The target is a fasciclin domain-containing protein from the bacterium Mucilaginibacter, and the binder is a nanobody, numbered sequentially along its chain.

Target sequence: MKKLLLIFLTLLFANTMFAQRIAIPTTPVTDSIKARRLSKNEMKEVDGIKMGTGWDVVENVHRAPKFTILFDALRASGLIATFKSRGPFTVFAPDNTAFEAMPNGRLDTLMKKAHQLELTCILAGHAVPGSLNIKQLAKKINSNKGAYKLTTLAGTKLTAKLDNEDVVLIDELGNEGKITTADIKQSNGLIHVITKVLLPKNNAI

Starting nanobody: EVQLVESGGGLVQAGESLRLSCAASGSISTNFFYGWYRQPPGKQREGVAAILLEGITVYAESVKGRFAISKANAKNTVYLQMNSLRPEDTAVYYCKVFQGSDSYWGQGTQVTVSS

The two are predicted to dock like this:
Amino acid sequence: MKKLLLIFLTLLFANTMFAQRIAIPTTPVTDSIKARRLSKNEMKEVDGIKMGTGWDVVENVHRAPKFTILFDALRASGLIATFKSRGPFTVFAPDNTAFEAMPNGRLDTLMKKAHQLELTCILAGHAVPGSLNIKQLAKKINSNKGAYKLTTLAGTKLTAKLDNEDVVLIDELGNEGKITTADIKQSNGLIHVITKVLLPKNNAI
Amino acid sequence: EVQLVESGGGLVQAGESLRLSCAASGSISTNFFYGWYRQPPGKQREGVAAILLEGITVYAESVKGRFAISKANAKNTVYLQMNSLRPEDTAVYYCKVFQGSDSYWGQGTQVTVSS
Repeated sequence: MKKLLLIFLTLLFANTMFAQRIAIPTTPVTDSIKARRLSKNEMKEVDGIKMGTGWDVVENVHRAPKFTILFDALRASGLIATFKSRGPFTVFAPDNTAFEAMPNGRLDTLMKKAHQLELTCILAGHAVPGSLNIKQLAKKINSNKGAYKLTTLAGTKLTAKLDNEDVVLIDELGNEGKITTADIKQSNGLIHVITKVLLPKNNAI
Repeated sequence: EVQLVESGGGLVQAGESLRLSCAASGSISTNFFYGWYRQPPGKQREGVAAILLEGITVYAESVKGRFAISKANAKNTVYLQMNSLRPEDTAVYYCKVFQGSDSYWGQGTQVTVSS
């Protein structure tokens, strides 16, 4: 009885010391993991748009009520995996109002399976490689005599200009999309919200 | 003007592979979008695969994991590697290019997959 009690006390003491040592050194790794999790789940709202900086473009677009059409279009075009990839991407994201301003029936036609690759071209035409915030964009506009050319993931061209302190994007048809909310950080890039769906010059279906 | 020539079609057994080629000639820029389309018998033409800038690839759900699109820029040629072919893949296959405001179609190549 006394020998068994002594062994039991020794085991309890050793277990307590191991538990204390394990519990104490959590700060460097645990804080980094915790900070990443909190950053991913922490929602930031800009102009009524809630997005988490720890989430990728697709995850944030999917969760945002103003971008339901954009998410459905990304899925229908086969670009989900692309915009979940490492990037970085700068995405000029049309909100639902911008999509609803398209000519009657055009969005419905583009959402059909037969038009998937055309929709792919249009949506890839809303993204450029790299991270291009609004300040850098304004600097590039000024450095290029007021008109800065962008080459999109689709190989199409956009022209960025200033219009009364606003950055506008001009598509290949000459239509203007105004950036209304800029610099929405993603884990894999940036979103700038625009007022119009940007189109390539040739839309032969 | 761009001209496109598809080749590599033919008759194969289910489970076999084919490699389609689409060679572009004429006034070509180096930055243009390539797509493969197919028209099954009695059906509408449908998109199959595309290759974008930065080597980004997109596939129709029915061919994902079996087909692979690639390009050789030095030859102005795009390829469609078709593995694990099924009778449902029987179609005329077309390539399409977009170059700025213009688009061009090939004449098509027949692919027939027998059981």

The site on the target includes helical residues around L79 and T82 and from Q116 to A124, a loop running into a strand at L153 to T156, and N202 near the C-terminus. All structures and outcomes here come from computation, and none from experiment. Each step mutates the baseline, meaning the best design so far, and is judged against it.

## Step 1: F33→G

In the binder's CDR1, F33 rests against target C121. The prediction for F33→G is a probable impairment. Glycine makes no lasting contact, although framework Y37 picks up target I205. Removing the side chain likely leaves a hydrophobic patch uncovered. The baseline stands.

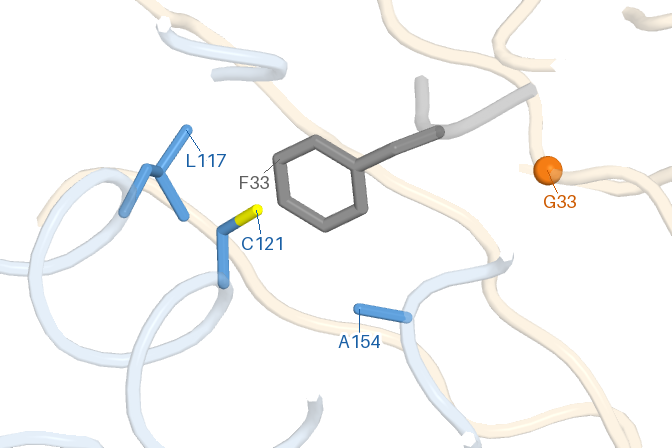
F33→G beside target L117, C121 and A154, with the old side chain gray, the new one orange and target residues blue. Only one of the repeated predictions is pictured each time, with dashes for its possible hydrogen bonds; the text goes by what most predictions agree on, which may be fewer bonds.

## Step 2: G100→S

G100, in CDR3, only grazes target E172 and N202. G100→S is predicted to improve binding. Serine still just brushes E172, while binder Y37 and K96 gain contact with target I205. Its own contacts explain little, but replacing a flexible glycine may steady the loop. This becomes the baseline.

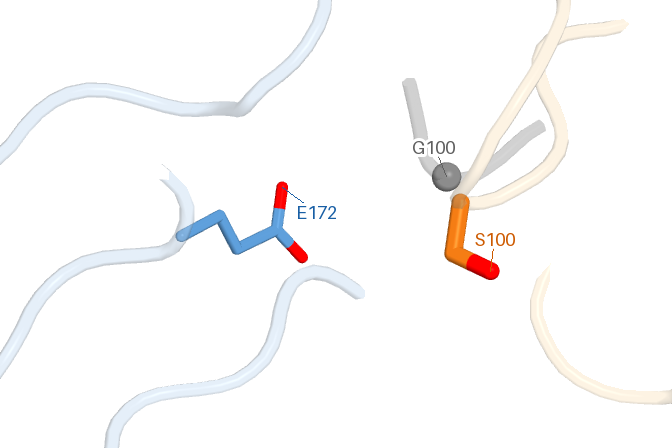
G100→S near target E172.

## Step 3: V58→S

V58, in CDR2, sits against target G78 and T120. In the model, V58→S weakens binding sharply. Serine hydrogen-bonds to target T120 and the backbone of S77, and the binder's contacts with I205 disappear. Polar groups must shed water to form such bonds, so these probably fail to repay the lost nonpolar packing. Valine stays.

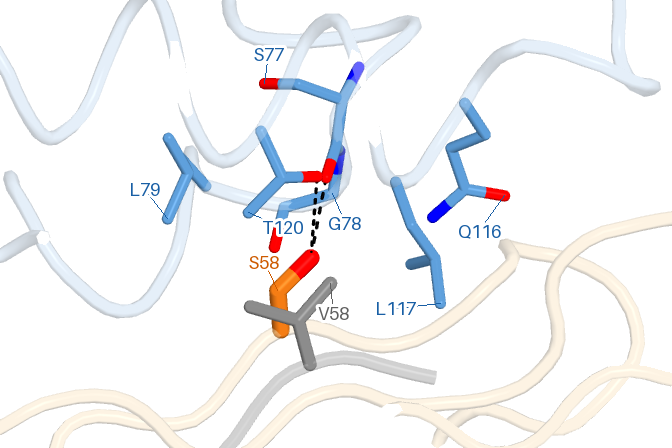
V58→S among target S77, G78, L79 and T120.

## Step 4: L53→F

L53, in CDR2, lies against target L153 and G155 and forms a backbone-to-backbone hydrogen bond with L153. Introducing L53→F greatly lowers the predicted affinity. Phenylalanine keeps that bond and touches target T151 and G155, but the binder shifts and lets go of I205. The ring may be too bulky for the original fit. The baseline is unchanged.

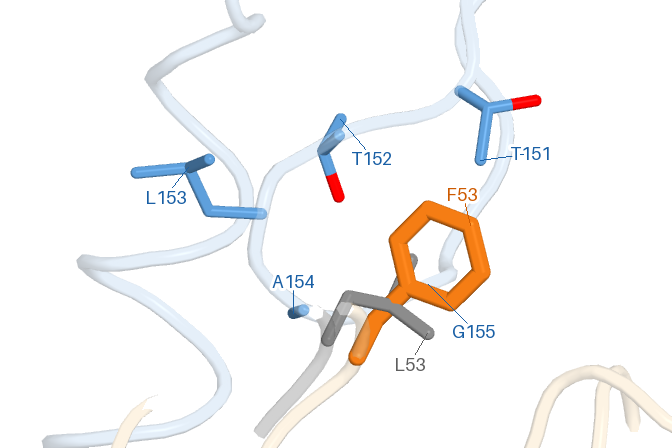
L53→F beside target T151, L153 and G155, with the old binder overlaid on the new pose.

## Step 5: V58→A

This step returns to binder V58 and its contacts with target G78 and T120. V58→A comes out as a large predicted impairment. Alanine reaches T120 but not G78. Since a small nonpolar residue fares poorly just as a small polar one does, valine's branched bulk appears to matter, and it is retained.

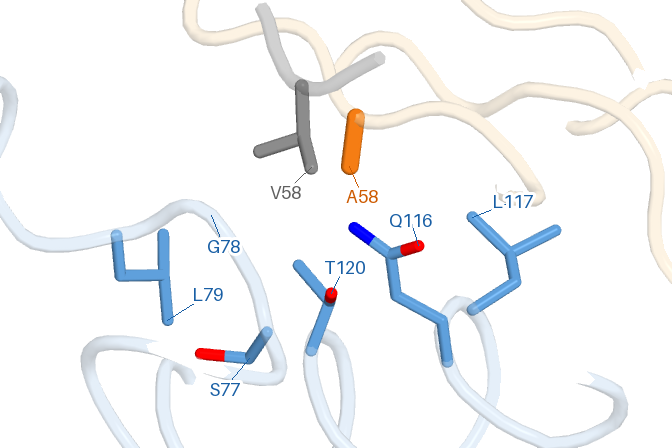
V58→A among target G78, L79 and T120.

## Step 6: F33→M + D102→R

In the current baseline, binder F33 leans on target I205, and D102 in CDR3 skims N202. Together, F33→M + D102→R are predicted to improve binding greatly. Methionine settles against target T120, C121 and A154, while arginine still only skims N202. Binder Y37 trades I205 for packing and a hydrogen bond with target E118, and binder L52 gains T120.

A flexible hydrophobic chain may fit this patch better than a rigid ring, and the charge reversal could also help. Neither mutation is tried alone, so the credit cannot be divided. Both enter the baseline.

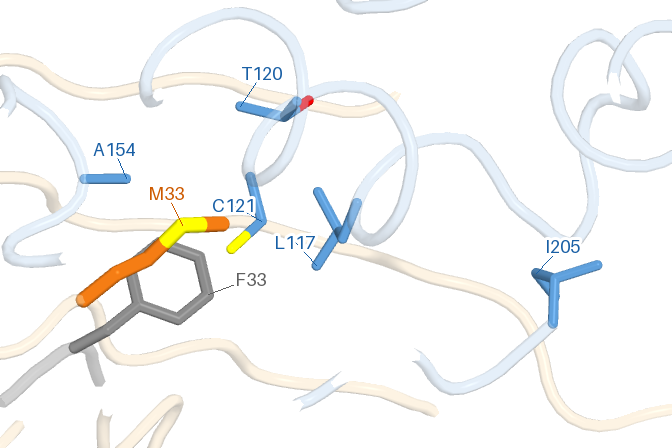
F33→M near target T120, C121, A154 and I205.

## Step 7: S100→R

Binder S100 lies at the fringe of target E172, K201 and N202. S100→R weakens the modelled binding markedly. Arginine finds no stable partner, even with acidic E172 nearby. The pose moves, binder M33 leaves target T120 and C121, and the Y37 hydrogen bond to target E118 breaks. A long, charged side chain seems hard to accommodate here, so serine remains.

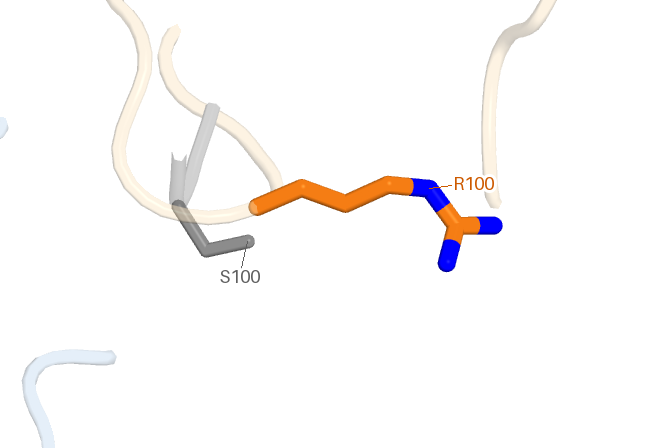
S100→R, with the old binder overlaid on the new pose and no target residue close enough to draw.

## Step 8: F32→W

F32, in CDR1, makes only glancing contact with target A154. With F32→W, the expected affinity falls steeply. Tryptophan holds no steady contact, and neighboring M33 moves from target T120 and C121 to G155. Binder Y37 again loses its bond to target E118. The larger ring may disturb how CDR1 presents M33, and it is not kept.

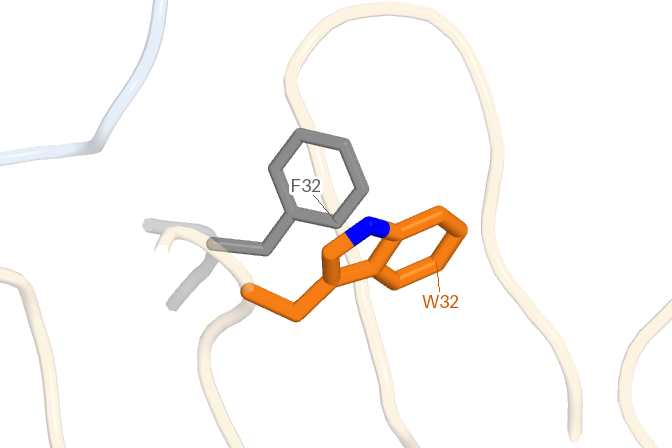
F32→W, with no target residue close enough to draw.

## Step 9: K96→N

K96, at the base of CDR3, forms a salt bridge with target E118. The prediction for K96→N is a severe impairment. Short, neutral asparagine makes no lasting contact, and binder Y37 also loses its hold on E118. This suggests that lysine both pairs with the glutamate and positions it for the tyrosine. Lysine stays.

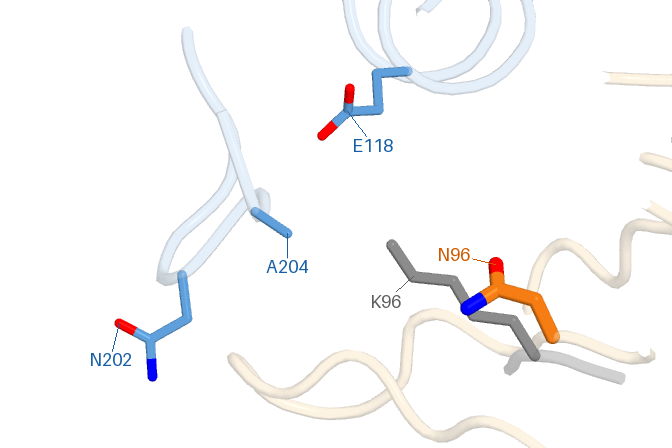
K96→N near target E118, N202 and A204.

## Step 10: I56→V + F98→S

I56, in CDR2, touches target T82 and L153, while F98, in CDR3, covers target L117 and C121. I56→V + F98→S is predicted to impair binding badly. The model cannot place the binder reliably, so there are no new contacts to interpret. Both mutations remove hydrophobic surface, but their shares of the loss are unknown. Neither is carried forward.

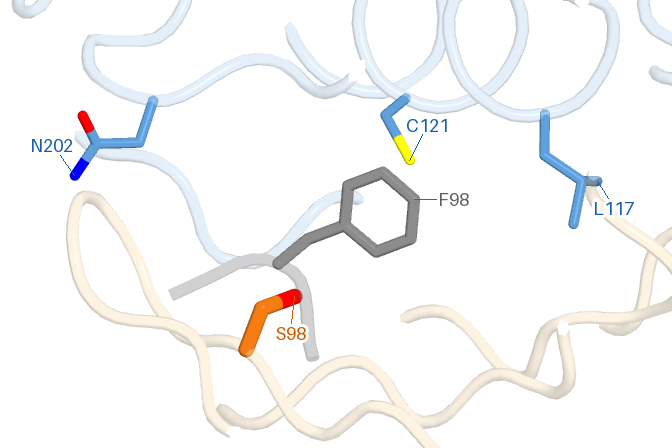
F98→S with target L117, C121 and N202.

## Step 11: S103→Y

S103, in CDR3, has only slight contact with target N202. In the model, S103→Y makes binding much weaker. Tyrosine does press against N202, but the binder shifts, pulling M33 off target T120 and C121 and breaking the Y37 bond to target E118. A contact gained at the rim apparently costs more valuable ones in the center. The baseline holds.

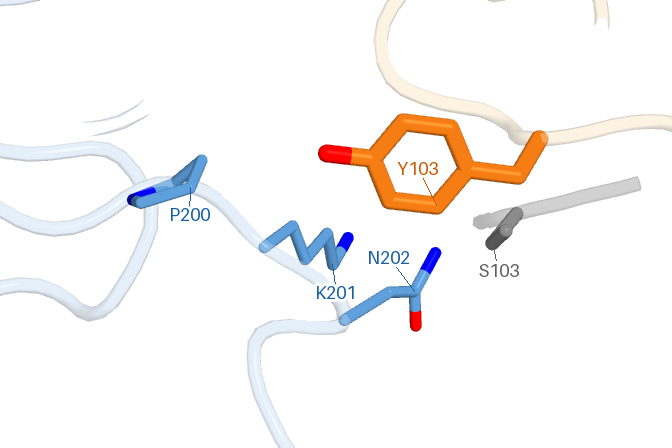
S103→Y beside target P200, K201 and N202.

## Step 12: Y59→H + F98→Y

Y59, in CDR2, hydrogen-bonds through its backbone to target Q116, and binder F98 lies over L117 and C121. Introducing Y59→H + F98→Y lowers the predicted affinity. Histidine preserves the backbone bond. In a shifted pose, Y98 instead meets target T156, N202 and A204 and hydrogen-bonds to E172, while binder Y37 loses E118. The added hydroxyl may draw the ring off its hydrophobic seat, though a role for H59 cannot be excluded. Both are dropped.

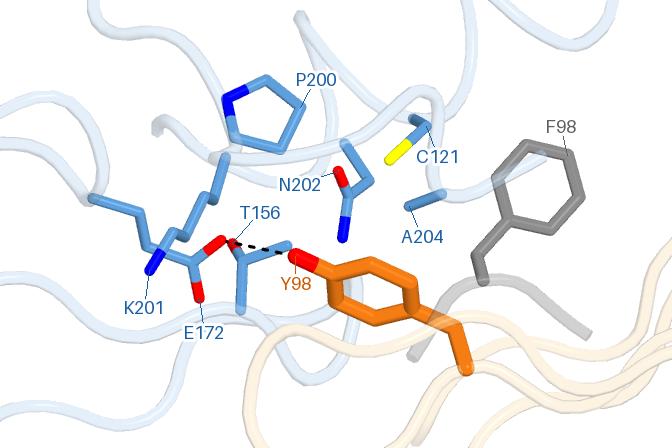
F98→Y near target C121, T156, E172, N202 and A204.

## Step 13: L53→P

Binder L53 still contacts target L153 and G155, with its backbone bonded to L153. The prediction for L53→P is a probable improvement. Proline nestles against target A154 and G155, although the backbone bond is gone, as is binder V58's contact with G78. Unlike phenylalanine, proline is compact, and its rigidity may hold CDR2 in a suitable shape. It joins the baseline.

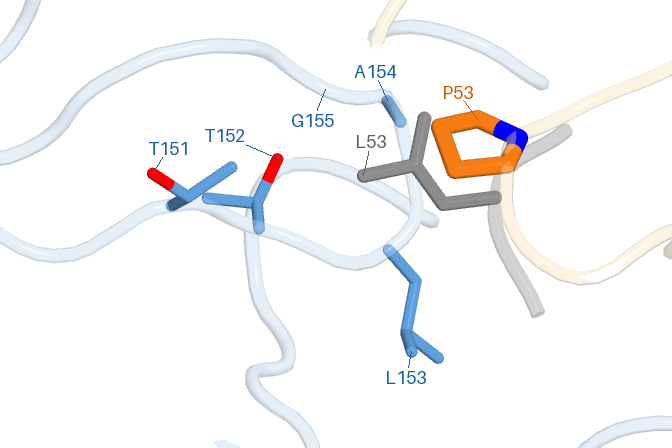
L53→P beside target L153, A154 and G155.

## Step 14: E54→L

E54, in CDR2, has no persistent contact with the target in this baseline. E54→L leaves predicted binding about where it was. Leucine reaches target P129, but this peripheral contact seems to add little. Glutamate is kept.

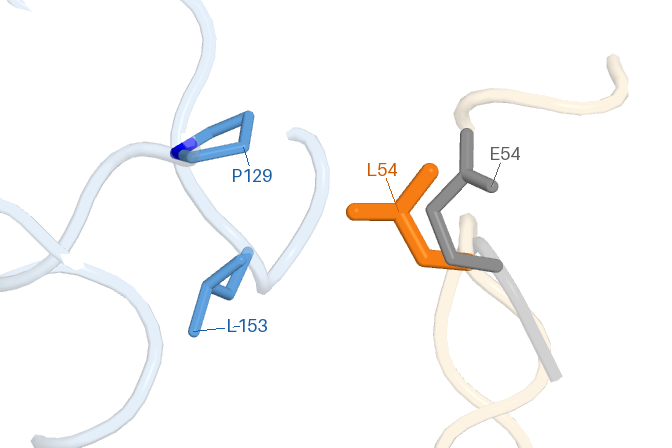
E54→L near target P129 and L153.

## Step 15: I56→F

Binder I56 bridges target T82 and L153. In the model, I56→F leaves binding roughly as it is. Phenylalanine keeps T82 and exchanges L153 for target F89. Elsewhere, binder L52 gains target A124, while binder Q99 loses a hydrogen bond to the backbone of A154. Gains and losses plausibly cancel, and isoleucine remains.

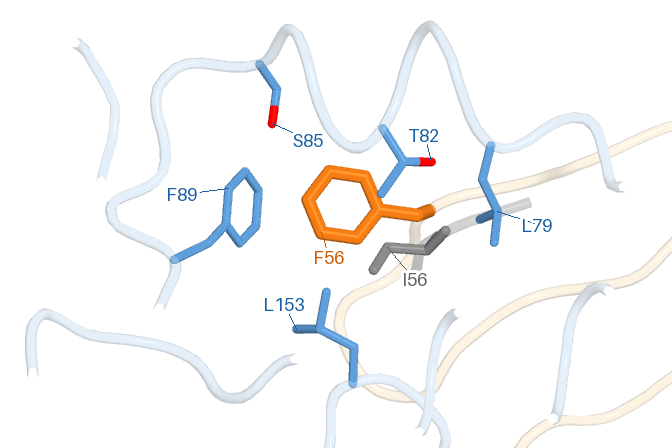
I56→F among target T82, F89 and L153.

## Step 16: L52→F

L52, in CDR2, fits between target T120 and A154. Introducing L52→F cuts the predicted affinity substantially. The ring touches target L79, T120, A124 and L153, yet binder I56 loses L153, and Q99 and S100 lose hydrogen bonds to target A154 and N202. The extra bulk probably pushes other parts of the interface apart. Leucine stays.

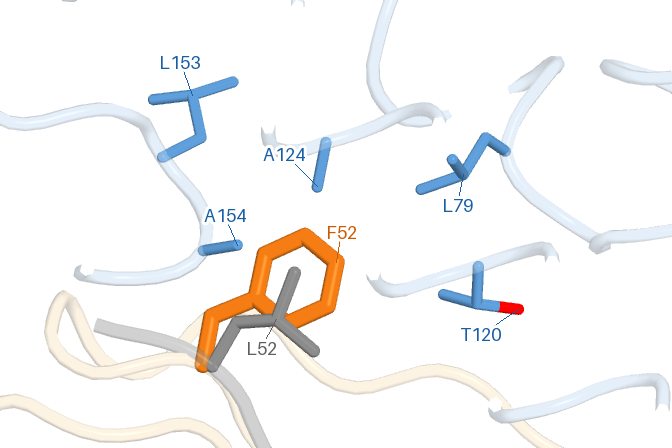
L52→F among target L79, T120, A124, L153 and A154.

## Step 17: E54→L + F98→W

Binder E54 has no steady partner, while F98 covers target L117 and C121 and bonds through its backbone to N202. The prediction for E54→L + F98→W is a large impairment. Leucine touches target P129 and L153, but tryptophan only brushes C121. Binder M33 loses T120, and Y37 loses E118. Since E54→L alone is about neutral, the likelier cause is tryptophan, which seems too large for this spot. The baseline stands.

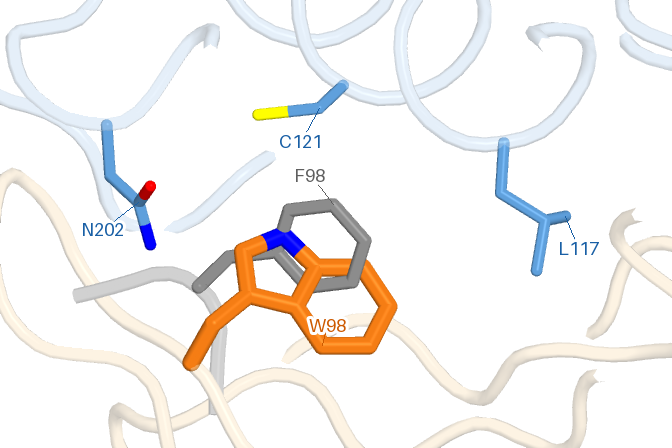
F98→W with target L117, C121 and N202.

## What this target wants

The best design carries F33→M + L53→P + G100→S + D102→R. It is predicted to bind far better than the starting nanobody, and its interface is modelled with confidence.

Final nanobody: EVQLVESGGGLVQAGESLRLSCAASGSISTNFMYGWYRQPPGKQREGVAAILPEGITVYAESVKGRFAISKANAKNTVYLQMNSLRPEDTAVYYCKVFQSSRSYWGQGTQVTVSS

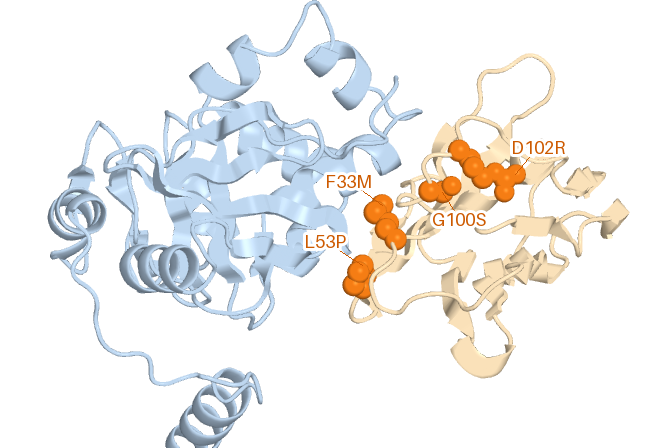
The final complex, with the target pale blue, the binder pale orange and side chains that differ from the start as orange spheres.

The predictions favor closely fitted hydrophobic side chains over target L117, T120 and C121: methionine at binder position 33, leucine at 52, valine at 58 and phenylalanine at 98. Every replacement for F98 fares worse, though each comes with a second mutation. Beside target A154 and G155, compact proline is preferred at binder position 53.

Among polar contacts, the predictions favor lysine at 96 and tyrosine at 37 to engage target E118, and a small serine at 100 near target N202. R102 belongs to the best design, but its separate contribution is unknown. There is some latitude at 54, which tolerates leucine, and at 56, which tolerates phenylalanine.

The modelled results argue against stripping the side chain at 33, shrinking 58, removing the charge at 96, placing arginine at 100, or adding aromatic bulk at 32, 52, 53 or 103. A new contact tends to be a poor trade when it loosens the binder's hold on target T120, C121 and E118.